A tryptophan lying just ahead of a short strand is the most distinctive residue of this site on the TrkA C-terminal domain-containing protein from Alkalibacterium. Around it lie an aspartate-rich loop, a short helix and further loops and strands. The binder was a nanobody of 123 residues. All structures here were modelled, and every verdict on binding came from computation rather than experiment.

Target sequence: MLQKKIHQIPKVFEGEVIEFEVSVEPDSDLDGMMARYLRLPYGSKLVKVRRHNNEFIPHQDTVFWSGDELFFTADSGFVSEVKKQLDKLN

Starting nanobody: QVKLEESGGGSVQAGGSLRLSCAASGHISSTFIMGWFRQVPGKEREGVARIKTKTGKTWYADSVRDRFTISQDNAKNTVYLQMNSLKLEDTAIYYCTLLSRTDSPDPRGGYVWGQGTQVTVSS

Computed backbone of the complex, before any changes:
């Protein structure tokens, strides 16, 4: 039985932090979501939003909308899981 | 430019219900989201409920989920907040809000705010 690997006590992460972006799709769950309600697992962070040609640092009351580009950082070992969680919202 | 007219506030005993209304007028063609924030004196405003006006998709604060329902009448550019099973902690000034899509990089959202209506819940 191999499912036990996911439940191991996490060690100190020794990978690099990876940056990636997600474009908010029209009528997705992200379209209209307030930043305080975006739950980010695994040490990931939303660091910047680009709306048209303007970039800003979001805060808890920022509302995302379609066409926004959301810039995240995540520990490299968890990027795939973070992207899967975001795909469920987008 | 944009005006928000709120109604429906007042006093009610715990466990009771109130229905808030908010009508938008003026330059509202780019309206994206309408909803309510509330504020208890001495605390920051908090979001309560929001609706995307073109799709009807809604969001609620965890503290009001399953007790409050936001709805809309697009023909009248009006949103409603049905507040059921009211608790003492729901006592606040409730502000109708409107968010239009803009190019402005406003990290706080650029809301238009109503004058606010008092909701008071007593035991």
């Amino acid at each position: 039985m191999l499912q036990k690997k996911i439940h191991q006590i996490p060690k100190v992460f020794e990978g690099e932090v990876i940056e990636f972006e997600v474009s908010v799709e029209p009528d997705s769950d992200l379209d209209g979501m307030m930043a305080r309600y975006l739950r980010l697992p695994y040490g990931s962070k939303l660091v910047k939003v680009r709306r048209h040609n303007n970039e800003f640092i979001p805060h808890q009351d920022t509302v995302f909308w379609s066409g926004d580009e959301l810039f995240f950082t995540a520990d490299s070992g968890f990027v795939s899981e973070v992207k899967k969680q975001l795909d469920k919202l987008n | 430019q944009v005006k928000l007219e709120e109604s429906g506030g007042g006093s009610v005993q715990a466990g009771g219900s109130l229905r808030l209304s908010c009508a938008a007028s003026g330059h509202i063609s780019s309206t994206f989201i309408m909803g309510w924030f509330r504020q208890v004196p001495g605390k920051e405003r908090e979001g309560v409920a929001r609706i995307k006006t073109k799709t009807g998709k809604t969001w609620y604060a965890d503290s009001v989920r399953d007790r409050f329902t936001i709805s809309q009448d697009n023909a009248k550019n009006t949103v409603y907040l049905q507040m059921n099973s009211l608790k003492l902690e729901d006592t606040a000034i409730y502000y109708c809000t409107l968010l239009s899509r803009t190019d402005s990089p406003d990290p706080r959202g650029g809301y238009v705010w109503g004058q606010g209506t008092q909701v008071t819940v007593s035991s």

Numbering runs sequentially along each chain rather than by an antibody scheme. In the starting model, the nanobody's Phe32, Leu99 and Arg101 surrounded that tryptophan, the target's Trp65. Lysines in CDR2 paired with target Asp29 and Asp31, while CDR3 stretched across target Asn54, Phe56 and His59.

The first step, F32Y+L99P, was predicted to weaken binding. Phe32 in CDR1 had rested against the target's Asp31, Gly32 and Trp65, and Leu99 in CDR3 against its Val63 and Trp65. The variant could not be placed reliably, so its contacts are unknown. Tyrosine adds only a hydroxyl, whereas proline shortens the side chain and constrains the backbone, making it the likelier cause.

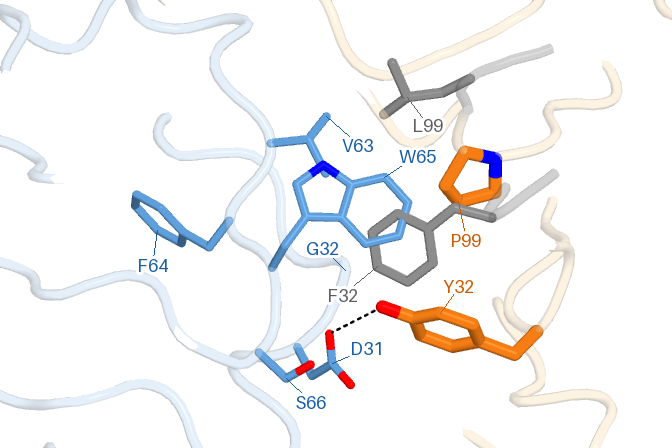
L99P and F32Y near target Asp31, Val63 and Trp65, with old side chains in gray, new ones in orange and target residues in blue. These views use one predicted model apiece and draw its polar contacts as dashes; some don't hold up in repeat predictions, and the text doesn't count them.

F32E+R101S also weakened predicted binding. Arg101 in CDR3 had formed a salt bridge with target Asp31, lain against Trp65 and hydrogen-bonded to Ser66. Serine is too short to span these, and glutamate at position 32 would bring a negative charge toward that same aspartate. Either could have hurt, and no dependable pose emerged to separate them.

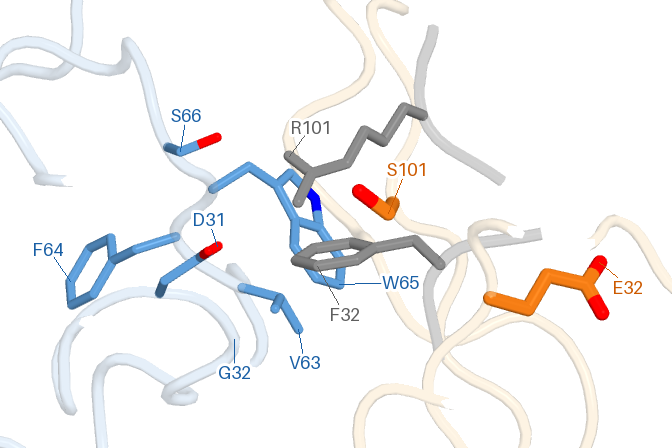
R101S and F32E beside target Asp31, Gly32, Trp65 and Ser66.

With F32Y+R108I, predicted binding stayed about the same. Arg108 in CDR3 had leaned on the target's His59, a nonpolar contact that isoleucine might also supply, although the new pose was uncertain. Since Tyr32 was tolerated here, suspicion for the first step fell further on Pro99.

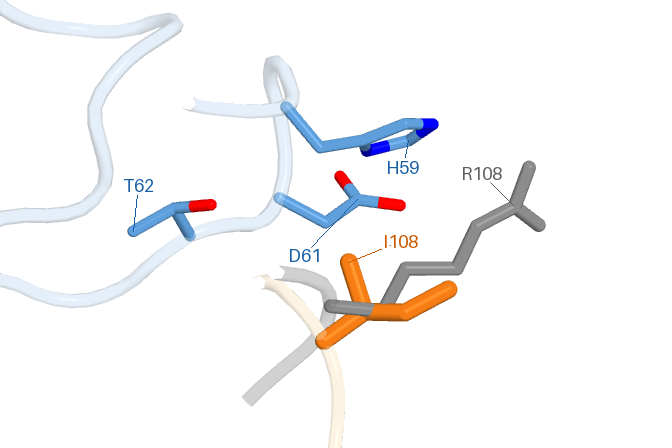
R108I with target His59, Asp61 and Thr62.

F32I alone left predicted binding essentially unchanged. The replacement traded the ring beside target Gly32 and Trp65 for a branched hydrophobic group. Its placement was unresolved, but the result suggested that position 32 did not need to be aromatic.

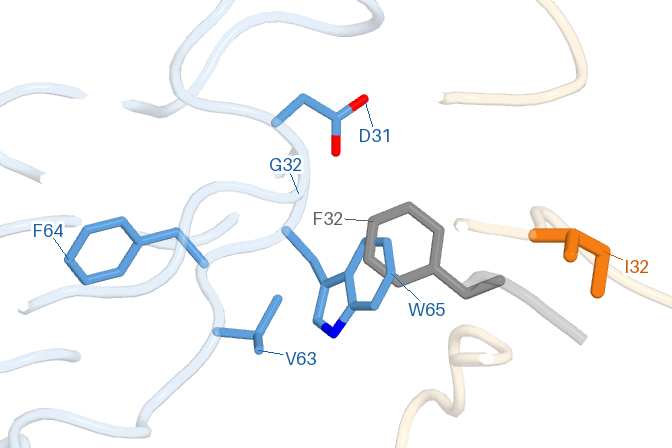
F32I among target Asp31, Gly32, Val63 and Trp65.

Y111A made no appreciable difference to predicted binding. Tyr111 in CDR3 had only grazed the target's Met34, Asp61 and Val63, and alanine made no lasting contact. In the starting pose there was apparently little to lose here.

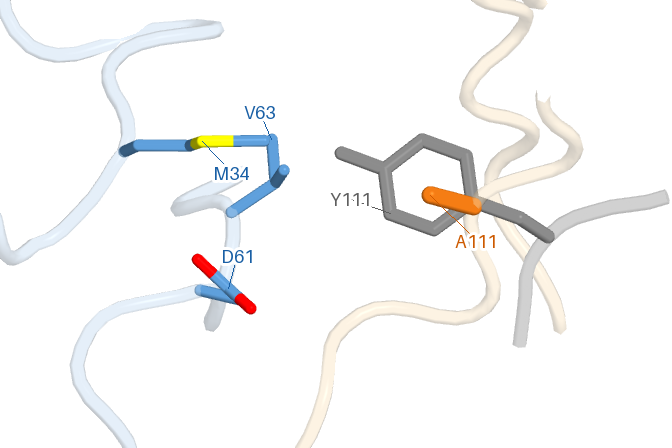
Y111A facing target Met34, Asp61 and Val63.

For F32S+P107I, the prediction was again level with the start. Pro107 in CDR3 had sat against target His59, with a backbone hydrogen bond to Thr62. Isoleucine could in principle keep both, while serine would give up most of the packing at position 32. The model was too uncertain to show either effect.

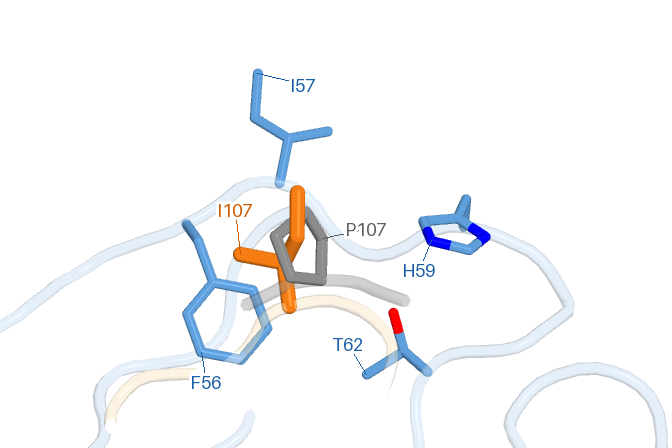
P107I near target Phe56, Ile57, His59 and Thr62.

L99P+P107V was predicted to weaken binding. It altered the residues facing the target's Val63 and Trp65 and its His59 and Thr62, and yielded no trustworthy pose. The similar isoleucine had been tolerated at position 107, while both variants carrying Pro99 had lost ground. That pointed to the new proline without isolating it.

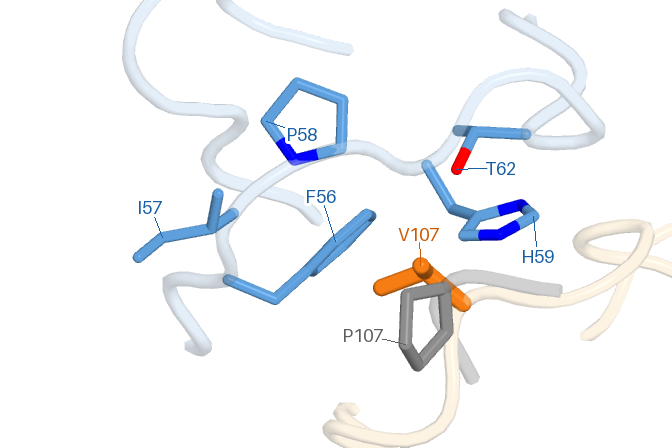
P107V alongside target Phe56, Pro58, His59 and Thr62.

Predicted binding weakened with R101T+Y111G. Threonine lacks the length and charge with which Arg101 had reached target Asp31 and Trp65, and glycine may have loosened the base of CDR3. The complex was poorly defined, but the neutral Y111A made position 101 the stronger suspect.

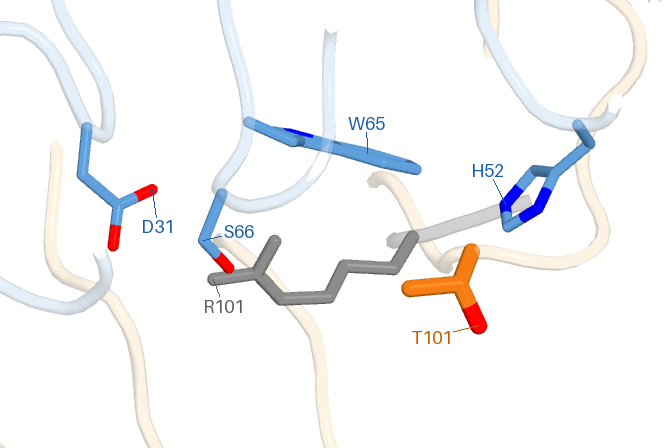
R101T with target Asp31, His52, Trp65 and Ser66.

R101S+P107M likewise gave weaker predicted binding and no settled pose. Methionine put a flexible chain where Pro107 had met target His59, and serine again removed the long side chain lying on Trp65. Every variant with a small polar residue at position 101 had fared worse, though always alongside another replacement. The starting nanobody remained the best design so far.

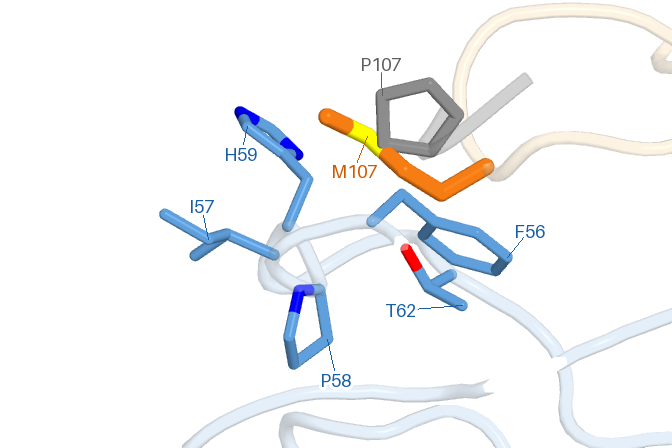
P107M beside target Phe56, Pro58, His59 and Thr62.

K54R+L99H was predicted to strengthen binding by a large margin. Lys54 in CDR2 had lacked a steady partner, but arginine formed a salt bridge with target Asp27. His99 kept leucine's packing on target Val63 and Trp65 and added a hydrogen bond to the tryptophan, as suits a ring that is both flat and polar.

Elsewhere, the nanobody's Thr31, Phe37 and Pro107 gained contact with target Trp65, Asp61 and Pro58 respectively, while its Lys52 stopped packing on Asp31. Both replacements added a polar interaction, so neither could take sole credit. The pair was carried forward as the best design so far.

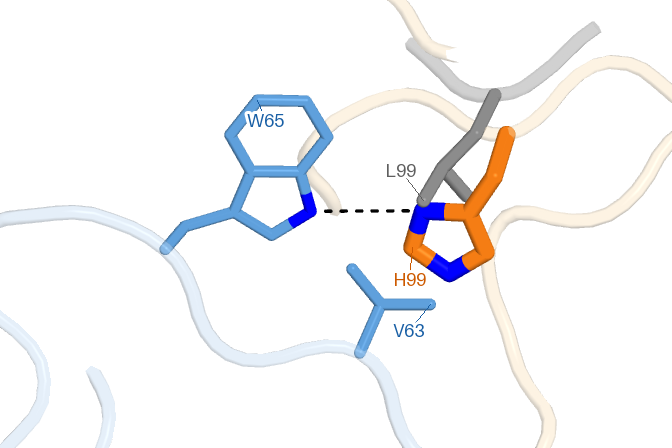
L99H next to target Val63 and Trp65.

Against this new baseline, D103E left predicted binding about where it was. Asp103 in CDR3 had packed on and hydrogen-bonded to target His52, with a backbone hydrogen bond to the target's Asn54. The longer glutamate kept only the packing. In the framework, Gly47 gained a backbone hydrogen bond to target Tyr37, while Arg50 in CDR2 lost its bond to target Gly32. The bonds at position 103 seemed dispensable or offset, and the replacement was not kept.

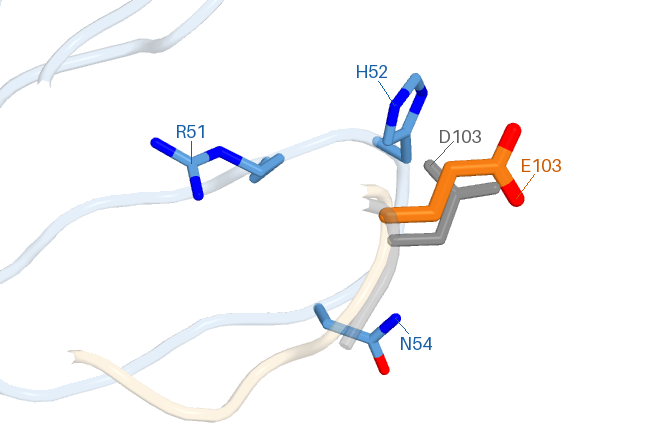
D103E near target Arg51, His52 and Asn54.

K52G+P107E weakened predicted binding sharply. Lys52 in CDR2 had held target Asp31 through a salt bridge and a hydrogen bond to its backbone, neither of which glycine can make. Glutamate placed a charge where Pro107 had nestled against the target's nonpolar Phe56 and Pro58. Both were plausible liabilities, and the variant had no reliable pose.

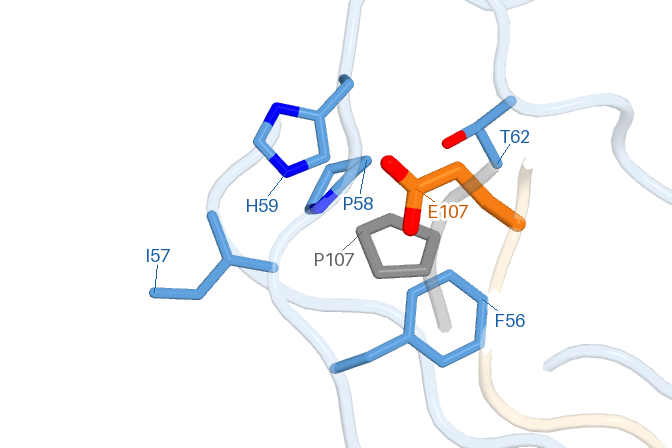
P107E facing target Phe56, Pro58, His59 and Thr62.

D103Y+Y111W also brought a large drop in predicted binding. Tyr103 still touched target His52 but lost aspartate's hydrogen bonds. Tyr111 had by now been packing on target Asp61 and bonding to its backbone; tryptophan kept the bond but packed on Met34 and Val63 instead. The nanobody's Phe37 lost contact with target Asp61, and its Trp59 with target Met33. Since Glu103 had shed the same hydrogen bonds harmlessly, added bulk at one or both positions was the likelier explanation.

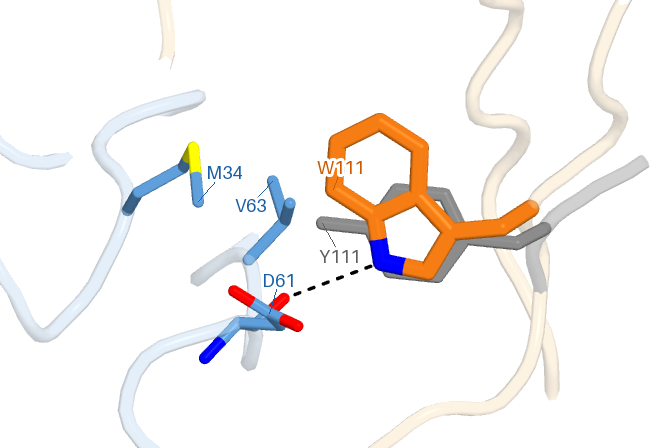
Y111W among target Met34, Asp61 and Val63.

F32Y+P105A had little effect on predicted binding and was not kept. Either ring at position 32 merely brushed target Trp65, and alanine in CDR3 rested on target Asn54 as proline had. The nanobody's Arg50 again lost its hydrogen bond to the backbone of target Gly32, hinting that this bond mattered little.

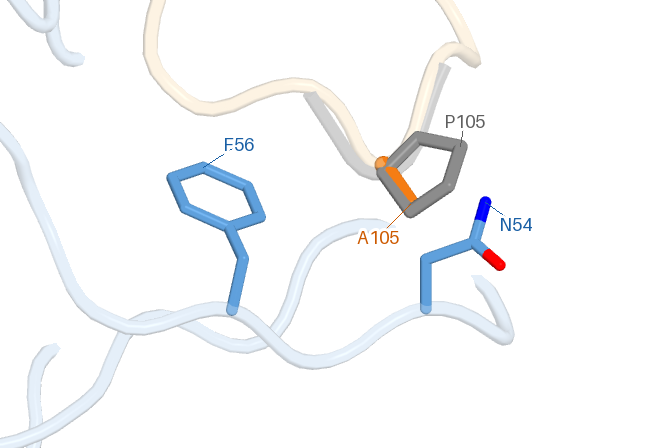
P105A beside target Asn54 and Phe56.

S100R+R101W was predicted to strengthen binding. Position 100 in CDR3 only skimmed target Trp65, before and after. Trp101 gave up arginine's hydrogen bond to the backbone of target Ser66, but kept the contact with Trp65 and extended it to the target's Arg51 and His52. The nanobody's Asp103 exchanged its earlier hydrogen bonds for a new one to target Asn54, and its Trp59 slipped off target Tyr37.

The broad indole probably contributed more, though it was not tested alone. Together with the serine and threonine results, this suggested that position 101 needed size more than charge. Both replacements joined the best design so far.

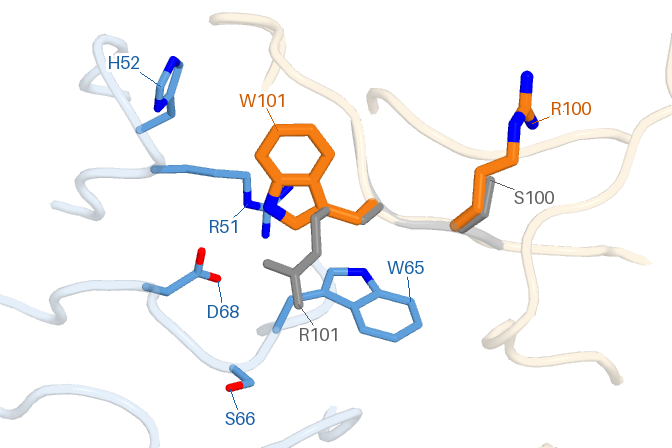
R101W and S100R with target Arg51, His52, Trp65 and Ser66.

R50H strengthened predicted binding further and was retained. Arg50 in CDR2 had packed on target Met34 and hydrogen-bonded to the backbone of Gly32. Histidine kept the methionine contact and bonded to target Tyr37 instead. The nanobody's Trp59 returned to that tyrosine and its Lys52 regained a hydrogen bond to the backbone of target Asp31, suggesting that the compact ring let its neighbours settle. The gain came despite Pro107 leaving target His59 and the nanobody's Arg65 approaching the like-charged target Arg39.

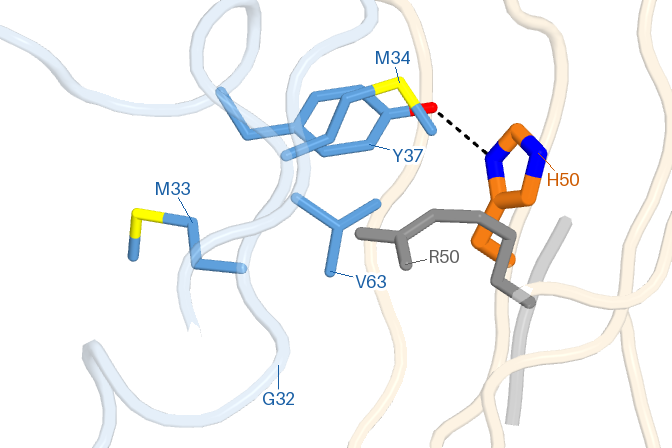
R50H near target Gly32, Met34 and Tyr37.

The best design overall carried R50H+K54R+L99H+S100R+R101W. It was predicted to bind far more strongly than the start, with a confidently modelled interface.

Final nanobody: QVKLEESGGGSVQAGGSLRLSCAASGHISSTFIMGWFRQVPGKEREGVAHIKTRTGKTWYADSVRDRFTISQDNAKNTVYLQMNSLKLEDTAIYYCTLHRWTDSPDPRGGYVWGQGTQVTVSS

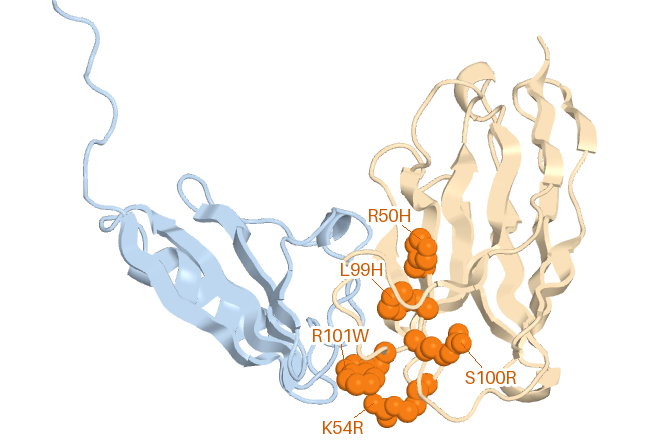
The whole final complex, with the target in pale blue, the nanobody in pale orange and side chains differing from the start as orange spheres.

For this target, the predictions favor surrounding Trp65 with a ring at nanobody position 99 that both packs and hydrogen-bonds, and a large aromatic at 101 that also reaches target Arg51. They favor positive side chains at 52 and 54 for the target's Asp27 and Asp31, and a compact polar ring at 50 for its Met34 and Tyr37. In the best model, the nanobody's Trp59 covered target Gly32, Met33 and Tyr37, its Pro107 met Phe56 and Pro58, and its Arg108 and Tyr111 engaged Asp61. Positions 32 and 105 looked permissive.

The predictions disfavor proline at 99, small polar residues at 101, glycine at 52 with glutamate at 107, and larger rings at 103 and 111 together. Each of these warnings came from paired replacements, so the blame on any single residue remains an inference.